User: The target is an adhesin domain-containing protein from Planctobacterium marinum.

Target sequence: MKTKIALAIAATLFTSASFAKDRVNLSESIDLSENAQVHFEVAVGSIQIETYDGDTIKLDIEVKESDNDWFSSADLDDVELKVRGDADDISLEIDVEDVVQTWIVKLPKTANIEIDLGVGEVEIEDFERSASIDVGVGEVDIELASDNYREIELESGVGGADLDGFKGADRERNIVNESIEWRGTGEYEIEIDVGVGDIDVRD

Starting 77-residue minibinder: SSVQKEAFELIEEFFSIVEKFKKGDRKKGREEYLKLLNSFEEKFDKFVEKNPGSPLVLLVERIMYRAAKRLRAAIEQ

Co-folded model of the target and the binder:
Amino acid sequence: MKTKIALAIAATLFTSASFAKDRVNLSESIDLSENAQVHFEVAVGSIQIETYDGDTIKLDIEVKESDNDWFSSADLDDVELKVRGDADDISLEIDVEDVVQTWIVKLPKTANIEIDLGVGEVEIEDFERSASIDVGVGEVDIELASDNYREIELESGVGGADLDGFKGADRERNIVNESIEWRGTGEYEIEIDVGVGDIDVRD
Amino acid sequence: SSVQKEAFELIEEFFSIVEKFKKGDRKKGREEYLKLLNSFEEKFDKFVEKNPGSPLVLLVERIMYRAAKRLRAAIEQ
């Protein structure tokens, strides 16, 4: 069997307007193995994930300057999606400072995820696998499509946590922080840590 | 200096105050924690004022003020 030609990642850049360009849009599609682990690393922005019955991760990403000064420190010409790893274990990052990134993700329902987000929001719909989510400052909102979990652990350092649809969860509320631990008999795990902000997980 | 660098430095400062409050004697350290929090709030106010309309500032502003209010209430009672 011959070695396949590696396809270059297609970053679609649309330039419009003659005045000032303060954002860039990228679209990517990447094949995943069943049960792939997908790592998202975002410094500032939002990540919206919706699962579907397929085998490619589909990414639509907007990268916008954080600074309204005409001495912008962001270089939008350097925006590229860095893809590391393979179809079983992939890491996705846009490593540009002073931008706000908005990630719209169509994810295979068989994928597991890891999210590292410095500042911003995570929204996930119809998720049924394992997740590990760390947010420095921001909010996490997850709708689960399954109760097939052996453990769900939510921690907010300054803020609240809510787990709906899972009976018998252990809640600990200290002066500024809140944590929830739920144990079940399923296959998968959820672990969410937010330094400052709120966590909402529901079935 | 960059908006992101300043934001993360302020966020790290806030986390440091929270850690000190959680690990310390809450009653004996109250005046120190309030002093640290007041200093943080003054710096954060200036950061917000000098970056009007910044997409990053809009993202963190409400959350950080709400967190500072929650921490202040905890320190005071």

What is the site like?

Model: Its strands and loops are rich in valine and glycine, which leaves small nonpolar side chains and backbone exposed alongside acidic Asp98, Glu139 and Asp198. The binder covers them mainly with helices 1 and 3 and the loop before helix 3. All structures and outcomes here come from computation, not measurement.

User: What happens in the first trial, F8N/S54R/L56Q?

Model: The modelled interaction gets much weaker. Binder Phe8 and Leu56 both cover target Val44, and their polar replacements let it go, while Arg54 drops the serine's hydrogen bond to the target's Ser66 backbone. Uncovering a nonpolar patch probably contributes.

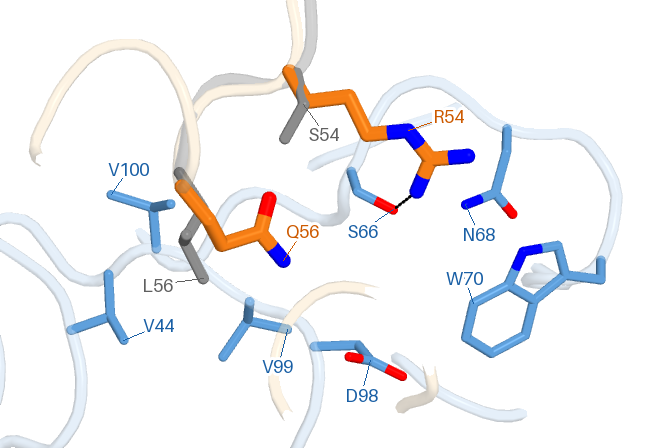
Edits L56Q/S54R are shown near target Val44, Ser66 and Asn68, with old side chains gray, new ones orange and target residues blue. Throughout, dashed lines are the polar contacts of just the one model drawn; some don't hold up in repeat predictions, and the text doesn't count them.

User: And F21Q/L56W/R66M?

Model: This also weakens the modelled interaction greatly. Binder Gln21 leaves target Ile175, and neutral Met66 cannot keep arginine's salt bridges to target Glu139 and Asp198. Bulky Trp56 still reaches target Val44 but trades Ser66 for Val100.

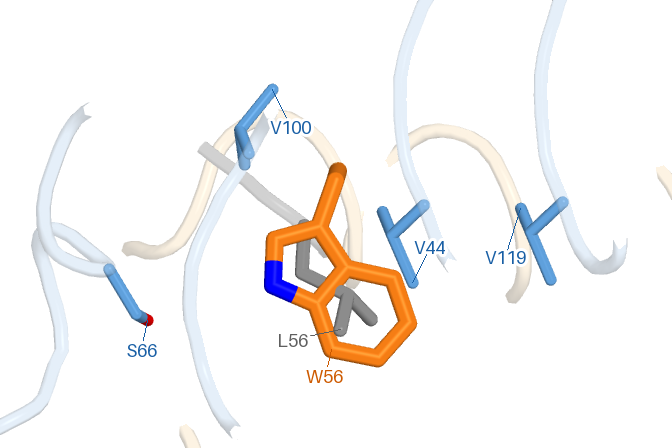
L56W is shown with target Val44, Ser66 and Val100.

User: What about S2F/S54N/A67T?

Model: The predicted interaction is far weaker. Binder Asn54 preserves the bond to target Ser66, but Phe2 cannot make serine's hydrogen bond to target Asp98. In helix 3, Thr67 meets target Val196, while binder Arg70 takes over target Asp198 from Arg66 and loses its bond to target Gly159.

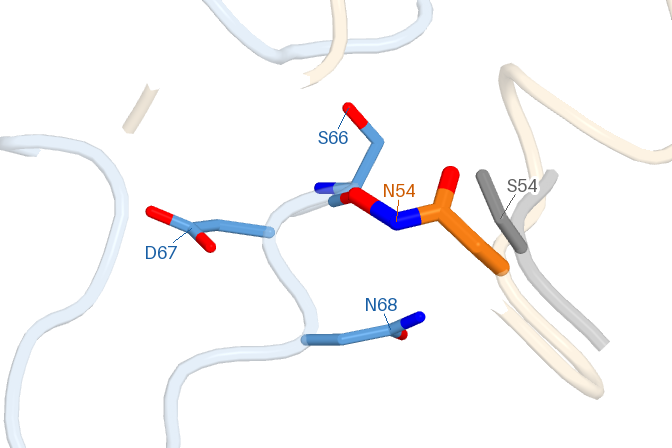
S54N appears beside target Ser66, Asp67 and Asn68.

User: How does K5R/G53P/P55L fare?

Model: It gives a much weaker modelled interaction. Binder Gly53 bonds to target Asn68 through its backbone, and rigid proline loses that link. Leu55 keeps target Val100 but gives up Lys64 and Ser66. Position 5 has no lasting contact either way, so the loop and the start of helix 3 are the likelier causes.

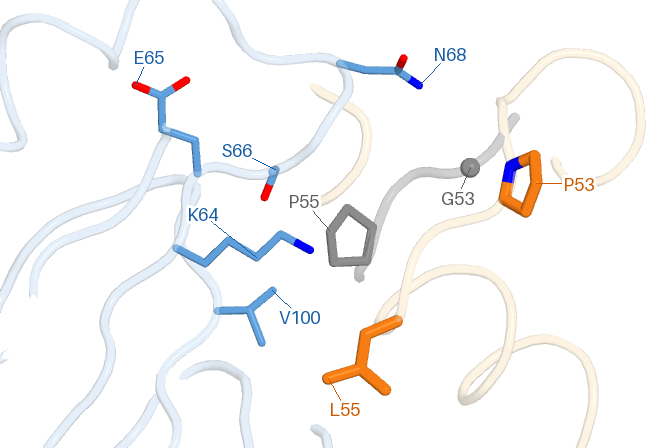
P55L/G53P is shown with target Lys64, Ser66, Asn68 and Val100.

User: What does S2Y/L59Q do?

Model: The modelled interaction weakens sharply. Binder Tyr2 loses the hydrogen bond to target Asp98. Gln59 replaces leucine's packing against target Gly45 with a bond to its backbone, which may not repay the cost of taking an amide out of water.

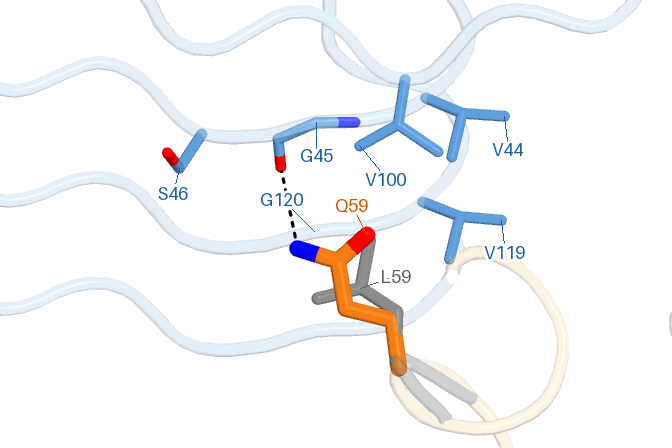
L59Q appears near target Val44 and Gly45.

User: And S2N/L56H?

Model: Again the predicted interaction is much weaker. Although polar, binder Asn2 does not hold target Asp98, suggesting that bond geometry matters. His56 shifts from target Ser66 to Val100, as tryptophan does, and binder Pro55 leaves target Lys64.

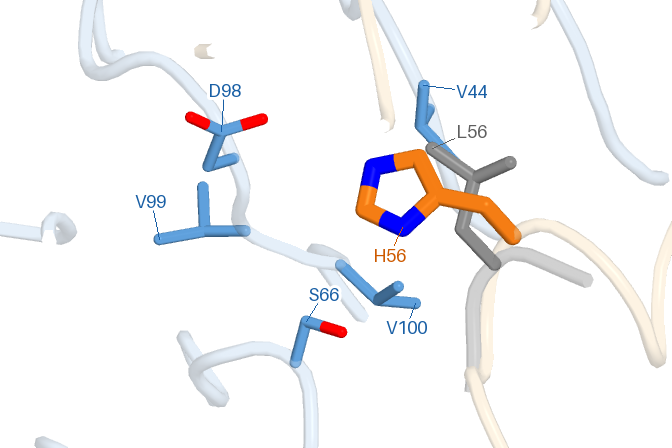
L56H is drawn with target Val44, Ser66 and Val100.

User: What comes of M64L/R70H/A74Q?

Model: The modelled interaction gets weaker. Along helix 3, Leu64 loses methionine's contact with target Val137. His70 and Gln74 both reach target Val176, but histidine, perhaps too short, gives up arginine's packing on target Val158 and its bond to the Gly159 backbone.

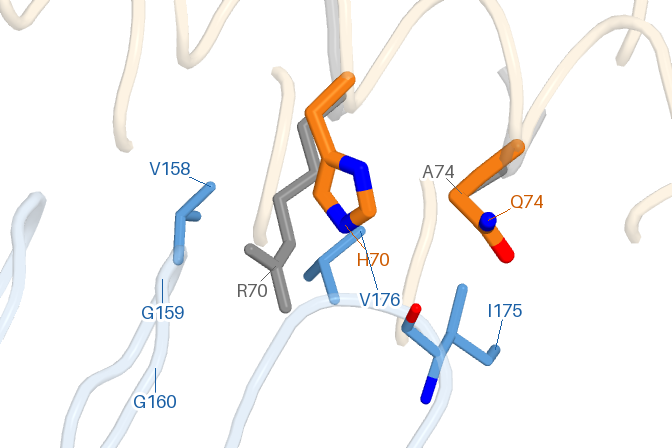
R70H/A74Q is shown with target Val158, Gly159, Ile175 and Val176.

User: How about F8I/I63L?

Model: A weaker modelled interaction results. Binder Ile8 misses target Val44 and Val119, which the phenyl ring spans, and Leu63 exchanges target Val196 for Glu139. Both edits stay hydrophobic, so reach and shape seem to count too.

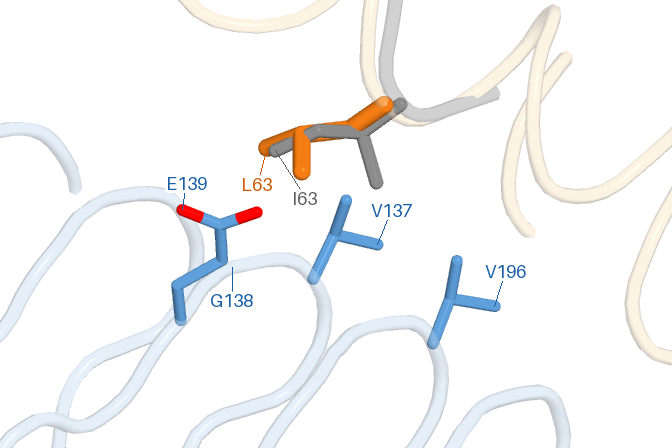
I63L appears among target Val137, Gly138, Glu139 and Val196.

User: And V3S/R66S/R70P?

Model: The modelled interaction becomes far weaker. Binder Ser3 only grazes target Asp67 and Asp98, which Val3 engages. Removing the arginines costs the salt bridges to target Glu139 and Asp198 and the bond to Gly159, leaving that acidic patch without its positive partner.

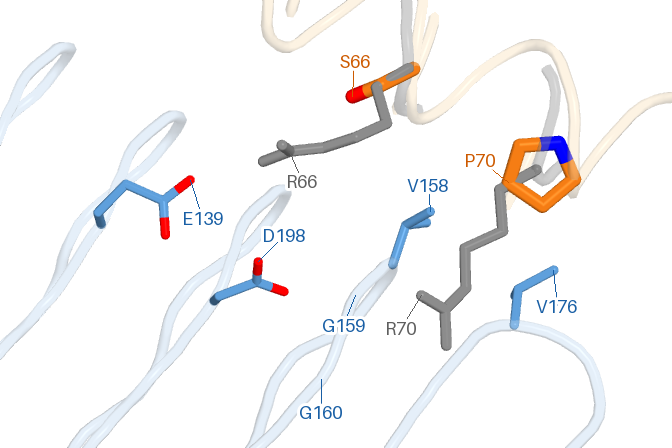
R70P/R66S is drawn with target Glu139, Gly159 and Asp198.

User: What happens with L59H/A67Y?

Model: There is a large weakening of the predicted interaction. Binder His59 moves from target Gly45 to Gly120. Tyr67, unlike alanine, bonds to target Glu139 and rests on Val196 and Gly197. Yet binder Arg66 loses target Asp198, and Arg70 its bond to target Gly159, so the ring may crowd its neighbours.

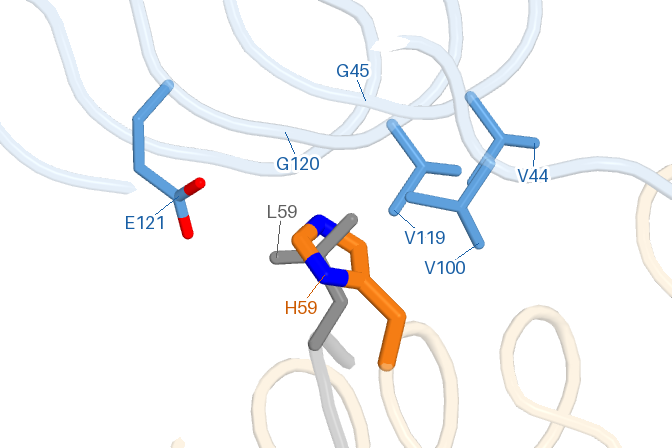
L59H is shown near target Gly45 and Gly120.

User: What about P55L/V60M/M64F?

Model: The modelled interaction is weaker. Binder Leu55 gains a backbone hydrogen bond with target Ser66, and Phe64 retains target Val137. However, Met60 loosens valine's hold on target Val119, and binder Arg66 parts from target Asp198. These losses apparently outweigh the gains.

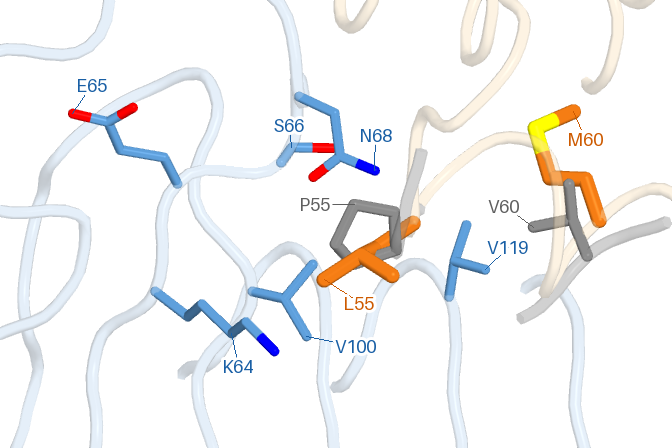
P55L/V60M appears with target Lys64, Ser66, Val100 and Val119.

User: And F15L/P55S/A74E?

Model: This makes the modelled interaction much weaker. Binder Glu74 gains a salt bridge to target Arg173, but packing thins elsewhere. Leu15 largely withdraws from target Gly195 and Val196, Ser55 loses target Lys64 and Ser66, and binder Phe8 leaves target Val44.

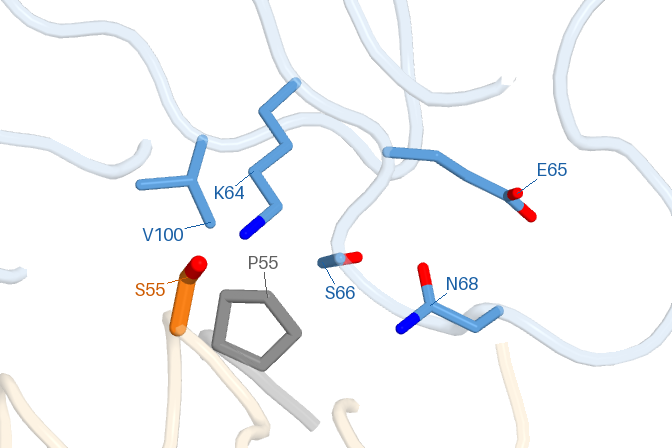
P55S is drawn beside target Lys64, Ser66 and Val100.

User: How does F15K/R62T compare?

Model: The modelled interaction is essentially unchanged, and the starting design remains the incumbent. Binder position 62 has no steady partner before or after. Lys15 gives up the ring's packing on target Gly195 and Val196, and the contacts do not explain why that is tolerated.

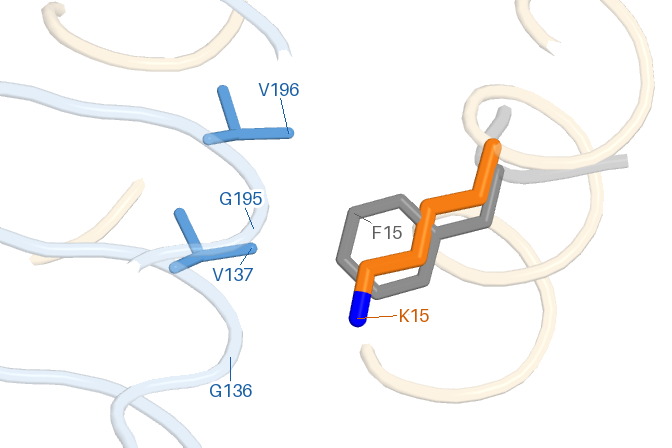
F15K is shown with target Gly136, Gly195 and Val196.

User: What does S2T/V3L/A67G do?

Model: The modelled interaction gets stronger, and these edits carry forward in a new incumbent. Binder Thr2 keeps a hydroxyl and the bond to target Asp98 while adding packing there. Leu3 retains valine's contacts and also reaches target Ser66. Gly67, like alanine, merely brushes target Val158 and Val196. The added packing plausibly helps, though no edit is tested alone.

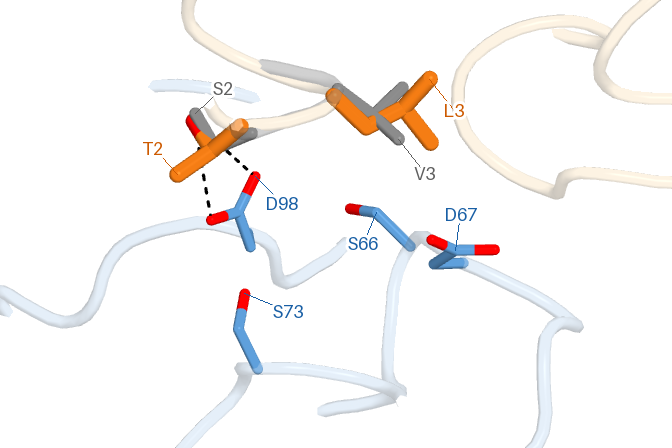
V3L/S2T appears with target Ser66, Asp67 and Asp98.

User: And G53N/L56V on that incumbent?

Model: The predicted interaction turns much weaker. Binder Asn53 loses the backbone bond to target Asn68, and shorter Val56 holds target Val44 but not Ser66. Binder Thr2 also loses its bond to target Asp98, suggesting that the disturbance spreads.

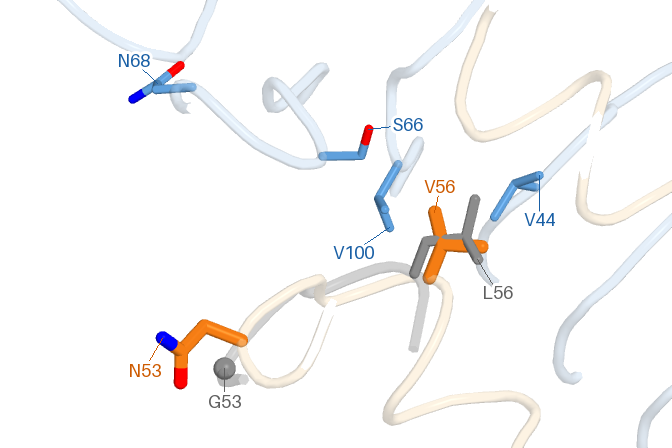
L56V/G53N is shown with target Val44, Ser66 and Asn68.

User: What about F15I/L56I/L59V?

Model: The modelled interaction weakens greatly. Binder Ile15 only skims target Val196, and Val59 swaps target Gly45 for Val119. Ile56 keeps leucine's partners, yet binder Thr2 and Gly53 lose their hydrogen bonds to the target. Branching close to the backbone may suit these helical positions poorly.

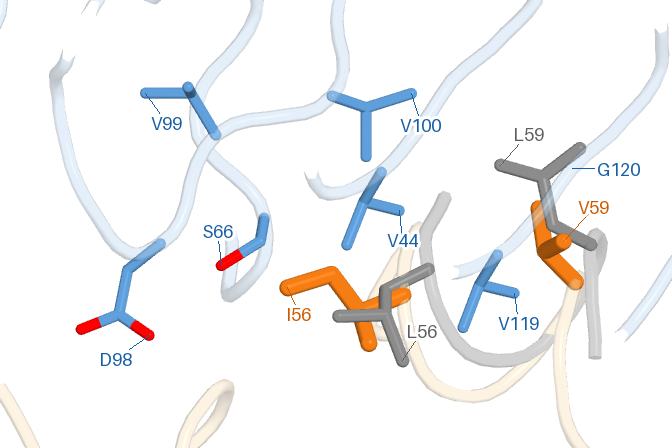
L56I/L59V is drawn with target Val44, Ser66 and Val119.

User: How does V18Y/G53D/P55S fare?

Model: Its modelled interaction is weaker. Binder Tyr18 keeps target Val158 and adds Val176 and a bond to the Gly157 backbone. Against that, Asp53 loses target Asn68, Ser55 retains only target Val100, and binder Thr2 releases target Asp98.

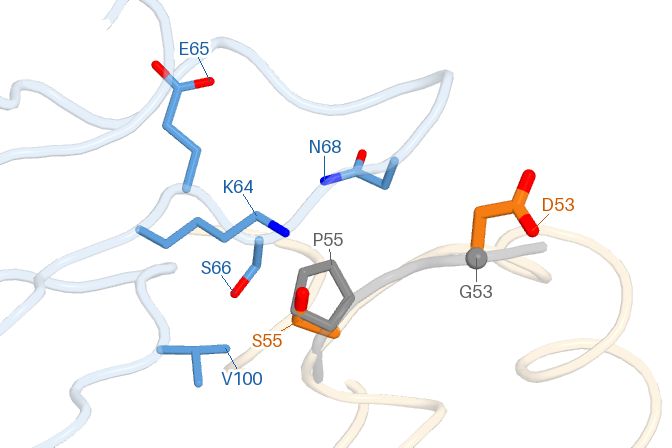
P55S/G53D appears near target Lys64, Ser66, Asn68 and Val100.

User: And I63P/A74G?

Model: The modelled interaction gets stronger, so this becomes the incumbent. Binder Pro63 stays on target Val137 and Gly138 but loses Val196, and Gly74 nearly leaves target Ile175. Meanwhile, binder Lys22 gains a bond to the target's Gly157 backbone and contact with Asn177. Proline and glycine usually destabilize helices, so a reshaped helix 3 may let helix 1 settle differently, but that is an inference.

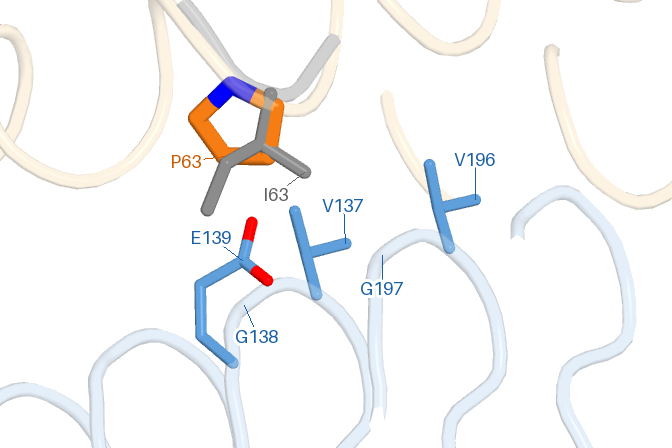
I63P is shown with target Val137, Gly138 and Val196.

User: Which design is best overall?

Model: The one carrying S2T/V3L/I63P/A67G/A74G. Its modelled interaction is stronger than the starting design's, and its interface is confidently predicted.

Final sequence: STLQKEAFELIEEFFSIVEKFKKGDRKKGREEYLKLLNSFEEKFDKFVEKNPGSPLVLLVERPMYRGAKRLRAGIEQ

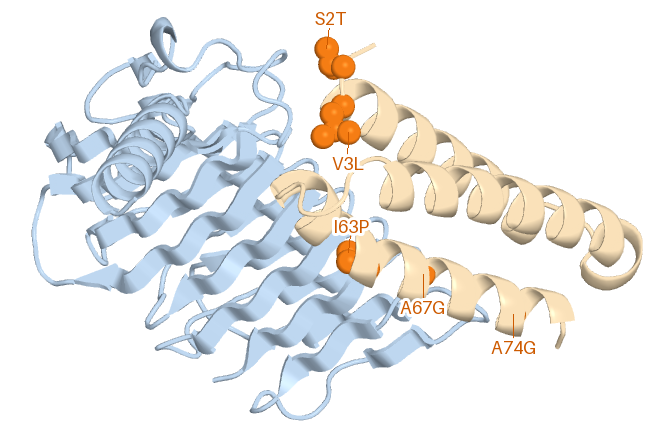
The whole final complex shows the target in pale blue and the binder in pale orange, with side chains that differ from the start as orange spheres.

User: What does this target want from a binder?

Model: The predictions favor nonpolar cover for its valines and glycines, with polar anchors around them. Because the edits come in groups, each position's preference is inferred.

For cover, they favor an aromatic ring at binder position 8 over target Val44 and Val119, with Pro55, Leu56, Leu59 and Val60 starting helix 3. For anchors, they favor a small hydroxyl residue at position 2 and an aliphatic one at 3 beside target Asp98, Gly53 and Ser54 against target Asn68 and Ser66, and arginines at 66 and 70 for target Asp198 and the Gly159 backbone. Compact residues are accommodated at 63, 67 and 74, and position 15 can accept lysine.

The predictions disfavor designs that replace binder Gly53, Pro55, Leu56 or Leu59, remove either arginine, or enlarge position 67. A new hydrogen bond or salt bridge seldom appears to compensate when those established contacts are lost.